# Side-chain choices in a minibinder for a halobacterial universal stress protein

The starting design is an 89-residue minibinder that sits along an exposed strand of its target, a nucleotide-binding universal stress protein of the UspA family from Halobacteria.

Target sequence: MVIVAAVDDTTDVDSVSEGRTLAGAFNEELHVVHVRDREEVEAASGGTETVLEGAESDAADIASEVTDDFVPVGRIGDPAQELVSYTNSIDARYLVVGGRKQTPIGKALFGSVTQSVLLSTEIPVVTVPAE

Starting binder sequence: QNSSKSGPLYVNIIPDKKRKKLGISVVRAVTPSSATAWIDLDDDAPEKIEVELDGEKLTVEFLDPGIPDPNAKNKLSREELRKLLEAYR

The binder's first strand pairs with the target through backbone hydrogen bonds from I13 to target V125 and T127. On either side, binder Y10 lies against target L118 and L119, and binder P15 against target E18 and V126. The binder's helix sets E80, K83, L84 and Y88 on a neighbouring target surface that includes L22, F26 and Y94. All structures and effects described here are a model's predictions, plausible but untested by experiment.

## K83N

What happens when asparagine replaces this lysine in the binder's helix?

Result: The substitution is predicted to diminish binding. Binder K83 rests against target F26, probably using its long hydrocarbon stem to cover the ring. Asparagine is short and polar and may fail to do so, though the candidate cannot be placed reliably enough to tell. K83 stays.

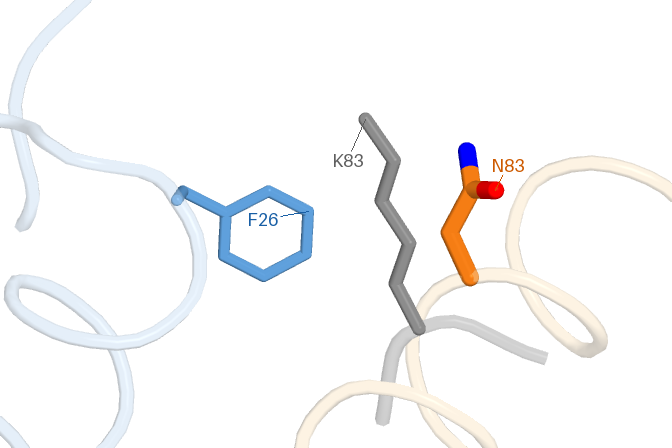
K83N beside target F26, with the old side chain gray, the new one orange and the target blue. These views use one predicted model apiece and draw its polar contacts as dashes; the text follows the consensus of the predictions, so the two can differ.

## P15D

Can aspartate stand in for proline in the binder's first strand?

Result: P15D is predicted to diminish binding sharply. The proline fits against target E18 and V126, whereas the variant has no dependable pose. Aspartate would bring a negative charge near both a glutamate and a nonpolar valine, a likely mismatch. P15 is retained.

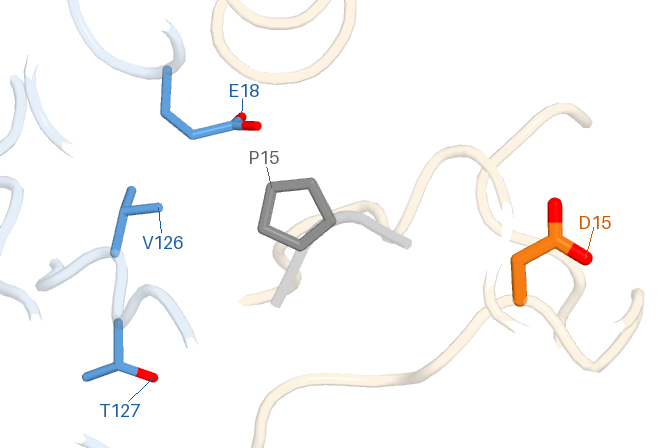
P15D laid onto the earlier design's pose, with target E18, V126 and T127.

## I14F/S34E

How does the binder fare with phenylalanine in its first strand and glutamate in its third?

Result: Predicted binding is about the same. Binder F14 keeps the contact with target R100 and also reaches target P129. Binder E34 trades serine's hydrogen bond to the target A108 backbone for a salt bridge with target R100 and contact with target F110, which binder V27 loses. Gains and losses may cancel, and neither substitution is kept.

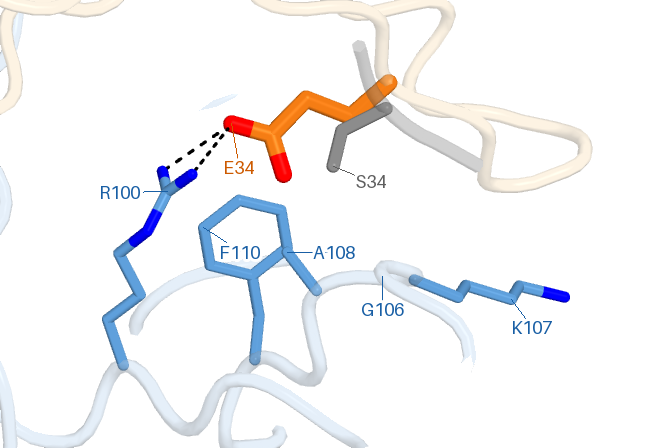
S34E with target R100, A108 and F110.

## N74H/L84P

What follows from histidine in a binder loop together with proline in the helix?

Result: The pair is predicted to diminish binding greatly and is dropped. Binder N74 only brushes target residues T121 to P124, while binder L84 leans on target Y94. The new arrangement is uncertain. Proline lacks the backbone hydrogen that a helix needs, making it a plausible cause, but the two effects are not separated.

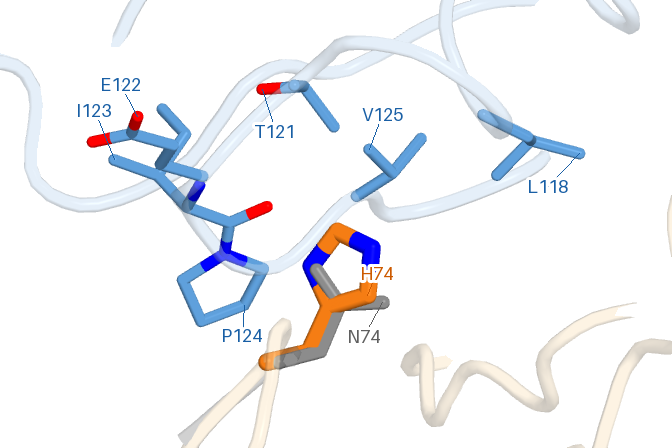
N74H near target T121, E122, I123 and P124.

## K73N/L84F

What if the binder takes asparagine in that loop and phenylalanine in the helix?

Result: This candidate is predicted to diminish binding. Binder K73 scarcely reaches target E122, and no trustworthy pose shows where the new side chains go. A rigid ring may fit less well than leucine beside target Y94, although K73N could contribute. The starting design remains the best so far.

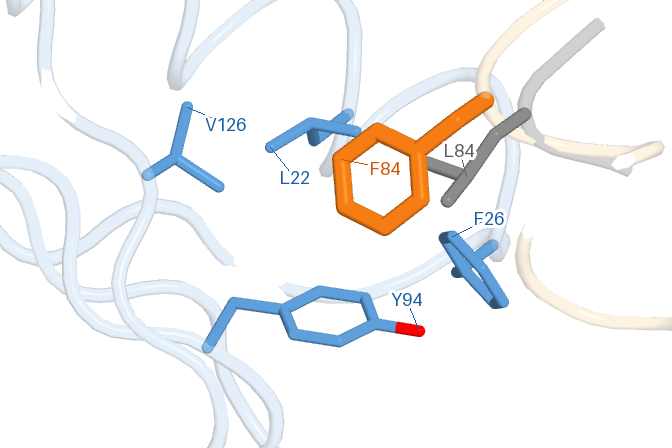
L84F among target L22, F26, Y94 and V126.

## L63T

Does exchanging a leucine for threonine in a binder loop matter?

Result: Binding is predicted to hold steady. Neither side chain has a lasting contact with the target. Elsewhere, binder N12 gains contact with target L118, while binder V27, A29 and Y88 lose their packing against target F110, L119 and T21, respectively. These shifts seem to carry little net weight, and L63 stays.

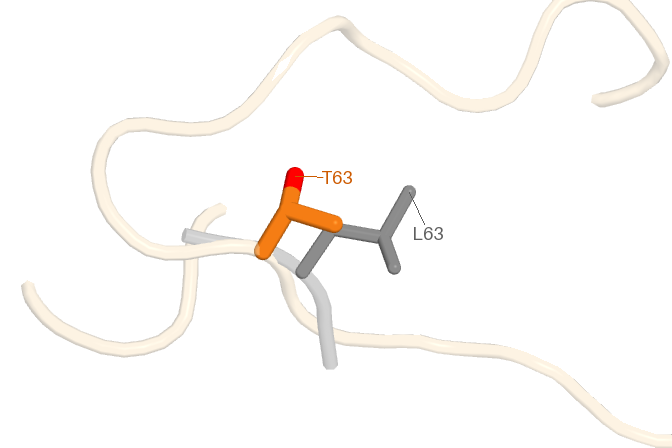
L63T, with no target residue near enough to draw.

## L84W

How does tryptophan alone do at binder position 84?

Result: It is predicted to diminish binding, so leucine stays. The variant's placement is unresolved, but this single substitution suggests that the space beside target Y94 suits leucine better than a bulky aromatic ring. That reading also fits the phenylalanine candidate.

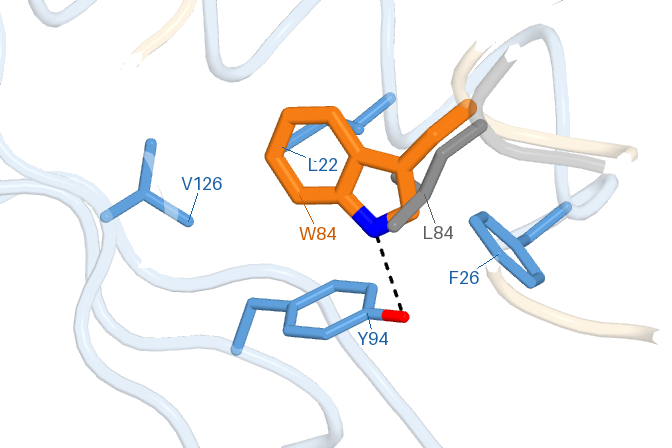
L84W with target L22, F26, Y94 and V126.

## I13V/I14N

What comes of turning adjacent isoleucines in the binder's first strand into valine and asparagine?

Result: Little change in binding is predicted. Binder V13 preserves the strand pairing and the contact with target V126 but, being shorter, no longer reaches target Y94. Binder N14 still lies against target R100 and adds hydrogen bonds to it and to target T127. These may offset the lost packing. Neither substitution is adopted.

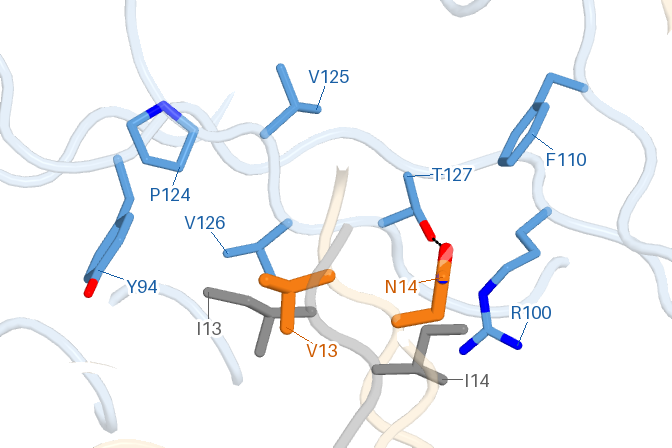
I13V/I14N with target Y94, R100, V126 and T127.

## V11I

What does one more carbon do at this position in the binder's first strand?

Result: V11I is predicted to boost binding and becomes the best design so far. Valine grazes target V125, and isoleucine grazes target P124 as well. Binder Y10 gains a hydrogen bond to the target L119 backbone and binder I13 meets target P124, while binder V27 and Y88 lose touch with target F110 and T21. The strand may settle more favorably, but the faint contacts of I11 do not themselves explain the gain.

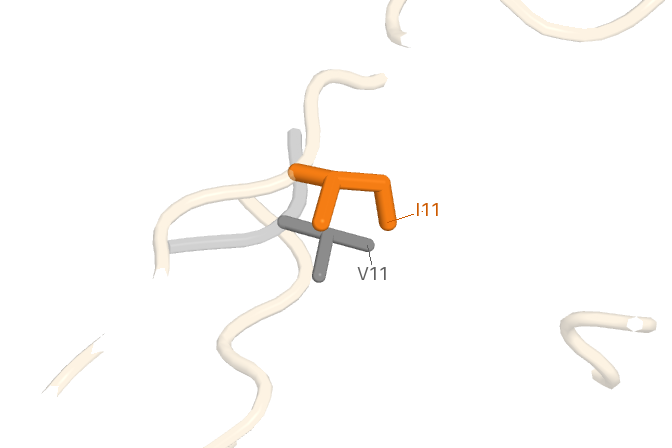
V11I, with no target residue within drawing distance.

## E80Q/K83L

What is the effect of making two charged residues in the binder's helix neutral?

Result: Together they are predicted to diminish binding severely. Binder E80 forms a salt bridge with target R93 and a hydrogen bond with target Y94, and joins binder K83 against target F26. The variant has no reliable pose. Glutamine cannot keep the salt bridge, which may matter, but K83L could share the blame. Both are discarded.

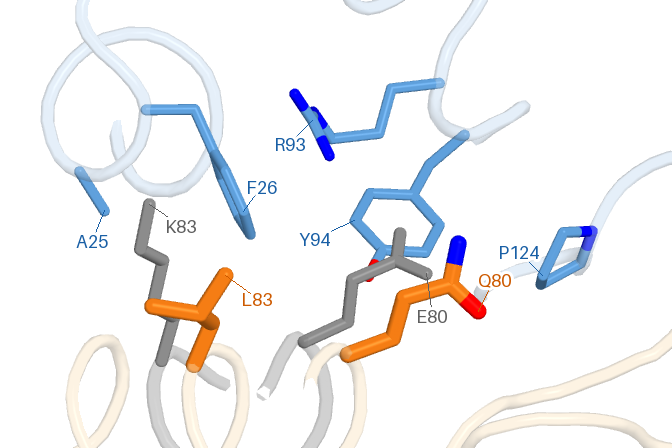
E80Q/K83L with target F26, R93 and Y94.

## S25Q

How does a longer polar side chain fare in the binder's second strand?

Result: S25Q leaves predicted binding essentially unchanged and is not kept. Serine has no consistent target contact, and glutamine only skims target F110. Binder Y10 loses its hydrogen bond and packing with target L119, and binder I13 loses target P124, suggesting that these contacts are not decisive.

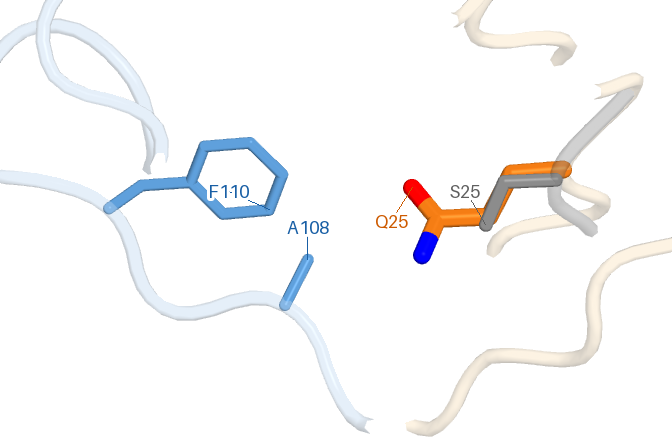
S25Q near target A108 and F110.

## Y10R/K17R

What happens with arginine in both the binder's first strand and the loop after it?

Result: The pair is predicted to boost binding greatly, and joins V11I in the best design so far. Where Y10 lies on target L118 and L119, binder R10 lies against target T121 and hydrogen bonds to its backbone. Binder R17 forms a salt bridge with target E18, whereas lysine has no steady partner. Binder I11 also settles against target P124, and binder P32 against target L119. Arginine's reach and hydrogen-bonding tip plausibly suit both sites, but neither substitution can be credited alone.

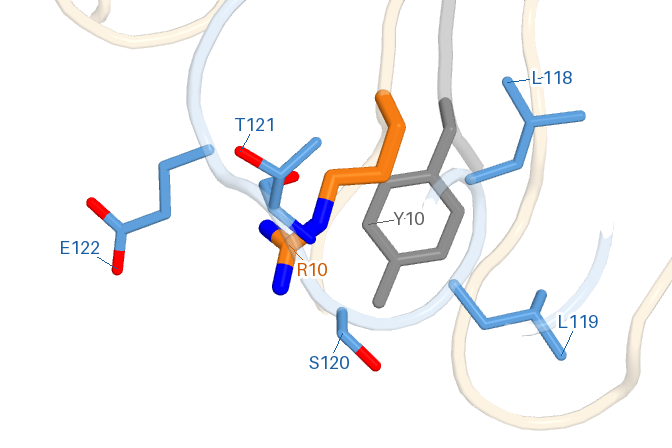
Y10R with target L118, L119, T121 and E122.

## V27I

Does isoleucine behave differently from valine in the binder's second strand?

Result: A boost in binding is predicted, and V27I is carried forward. Valine makes only glancing contact with target L118 and L119, while isoleucine sits against L118. The extra carbon probably fills a gap on this hydrophobic patch while preserving the branched shape that suits a strand.

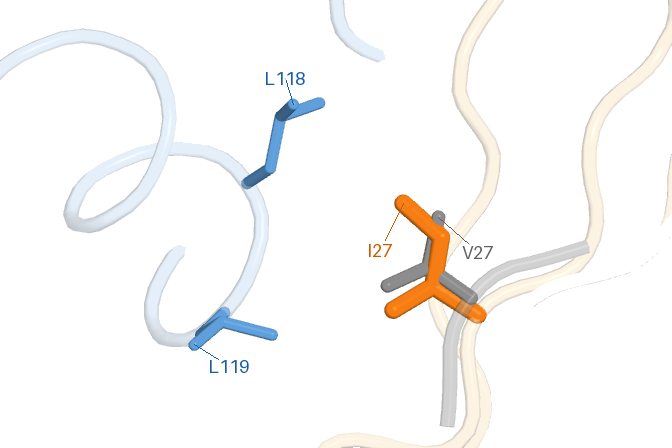
V27I beside target L118 and L119.

## P32R

What if arginine replaces this proline in a binder loop?

Result: Binding is predicted to stay about level. Both residues lie against target L119, so arginine's hydrocarbon stem may substitute for the proline ring, while its charge finds no target partner. P32 remains.

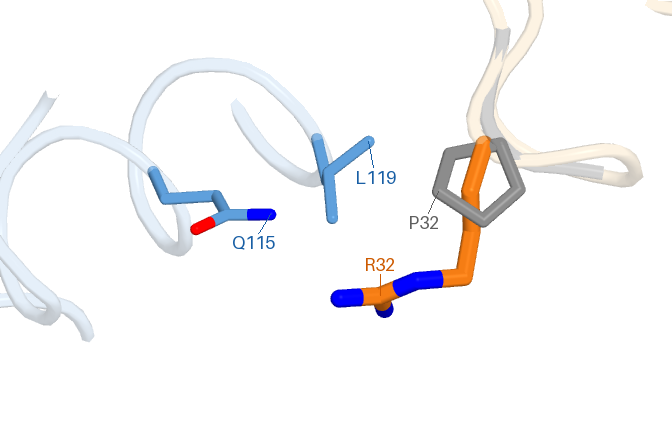
P32R with target Q115 and L119.

## S77T

What does an added methyl group do in the loop before the binder's helix?

Result: No appreciable change in binding is expected. Neither serine nor threonine keeps up any contact with the target, so the methyl presumably has nothing there to engage. S77 stays.

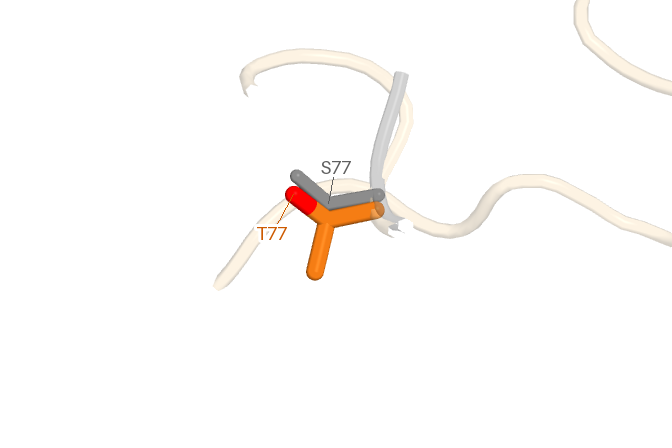
S77T, with no target residue close enough to show.

## E80R/L84F

How does the binder's helix respond to a charge reversal combined with an aromatic ring?

Result: This combination is predicted to diminish binding steeply and is set aside. Binder R80 still touches target F26, but loses the hydrogen bond to target Y94 and faces target R93 with a like charge in place of a salt bridge. Binder F84 reaches target L22 and V126 as well as Y94, yet binder I13 and L76 lose contact with that tyrosine. Repulsion and crowding may both contribute, despite the ring's wider contacts.

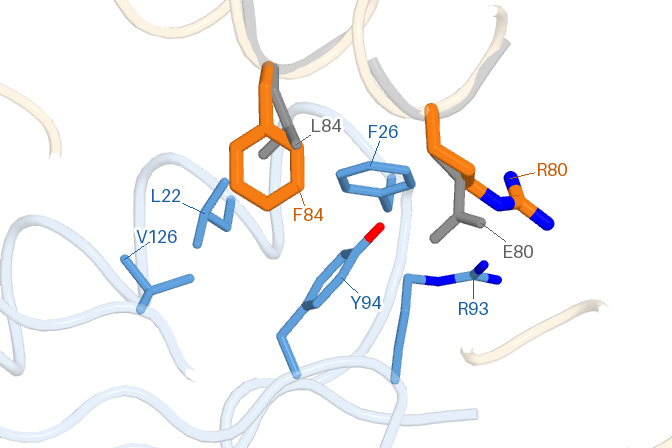
E80R/L84F with target L22, F26, R93, Y94 and V126.

## P32M

How does methionine compare with proline at binder position 32?

Result: Methionine is predicted to diminish binding, so proline stays. It keeps the contact with target L119 and adds target Q115, while binder R10 loses its packing against target T121. That loss may matter, but the contacts give no firm explanation. Removing proline is unlikely to be the whole cause, since arginine is tolerated here.

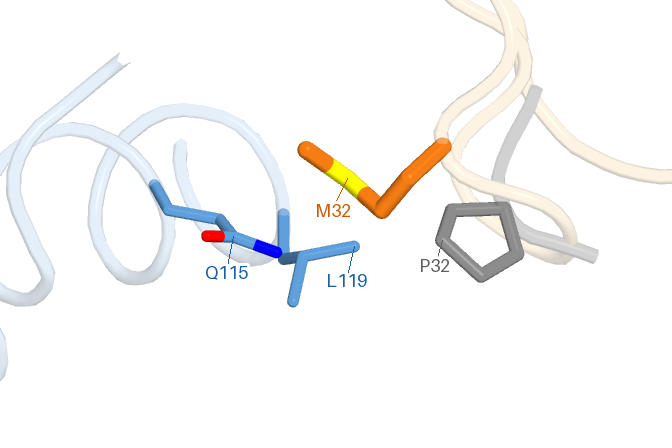
P32M with target Q115 and L119.

## Y10R/V11I/K17R/V27I

The best design overall carries these four substitutions, which together are predicted to boost binding far above that of the starting design. Its interface is modelled with confidence.

Final binder sequence: QNSSKSGPLRINIIPDRKRKKLGISVIRAVTPSSATAWIDLDDDAPEKIEVELDGEKLTVEFLDPGIPDPNAKNKLSREELRKLLEAYR

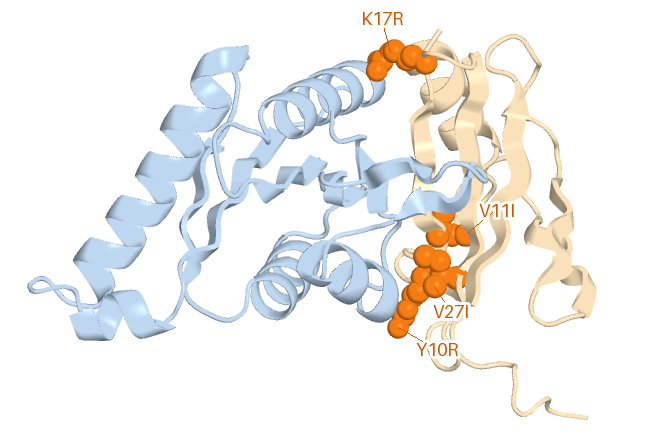
The final complex, with the target pale blue, the binder pale orange and the side chains that differ from the start as orange spheres.

What does this target want from a binder?

The predictions favor a strand paired with target V125 and T127, carrying isoleucine at binder position 11, a branched nonpolar residue at 13 and proline at 15. Position 14 appears more permissive. The hydrophobic patch at target L118 and L119 suits isoleucine at binder position 27, with proline or arginine at 32. Arginines at binder positions 10 and 17 are favored as a pair, reaching the target's T121 backbone and E18 side chain.

On the binder's helix, the predictions favor glutamate at 80 facing target R93, lysine at 83 over target F26 and leucine at 84 against target Y94. They argue against aspartate at binder position 15, methionine at 32, asparagine at 83 and tryptophan at 84. Combined substitutions also suggest avoiding proline or phenylalanine at 84 and keeping the negative charge at 80.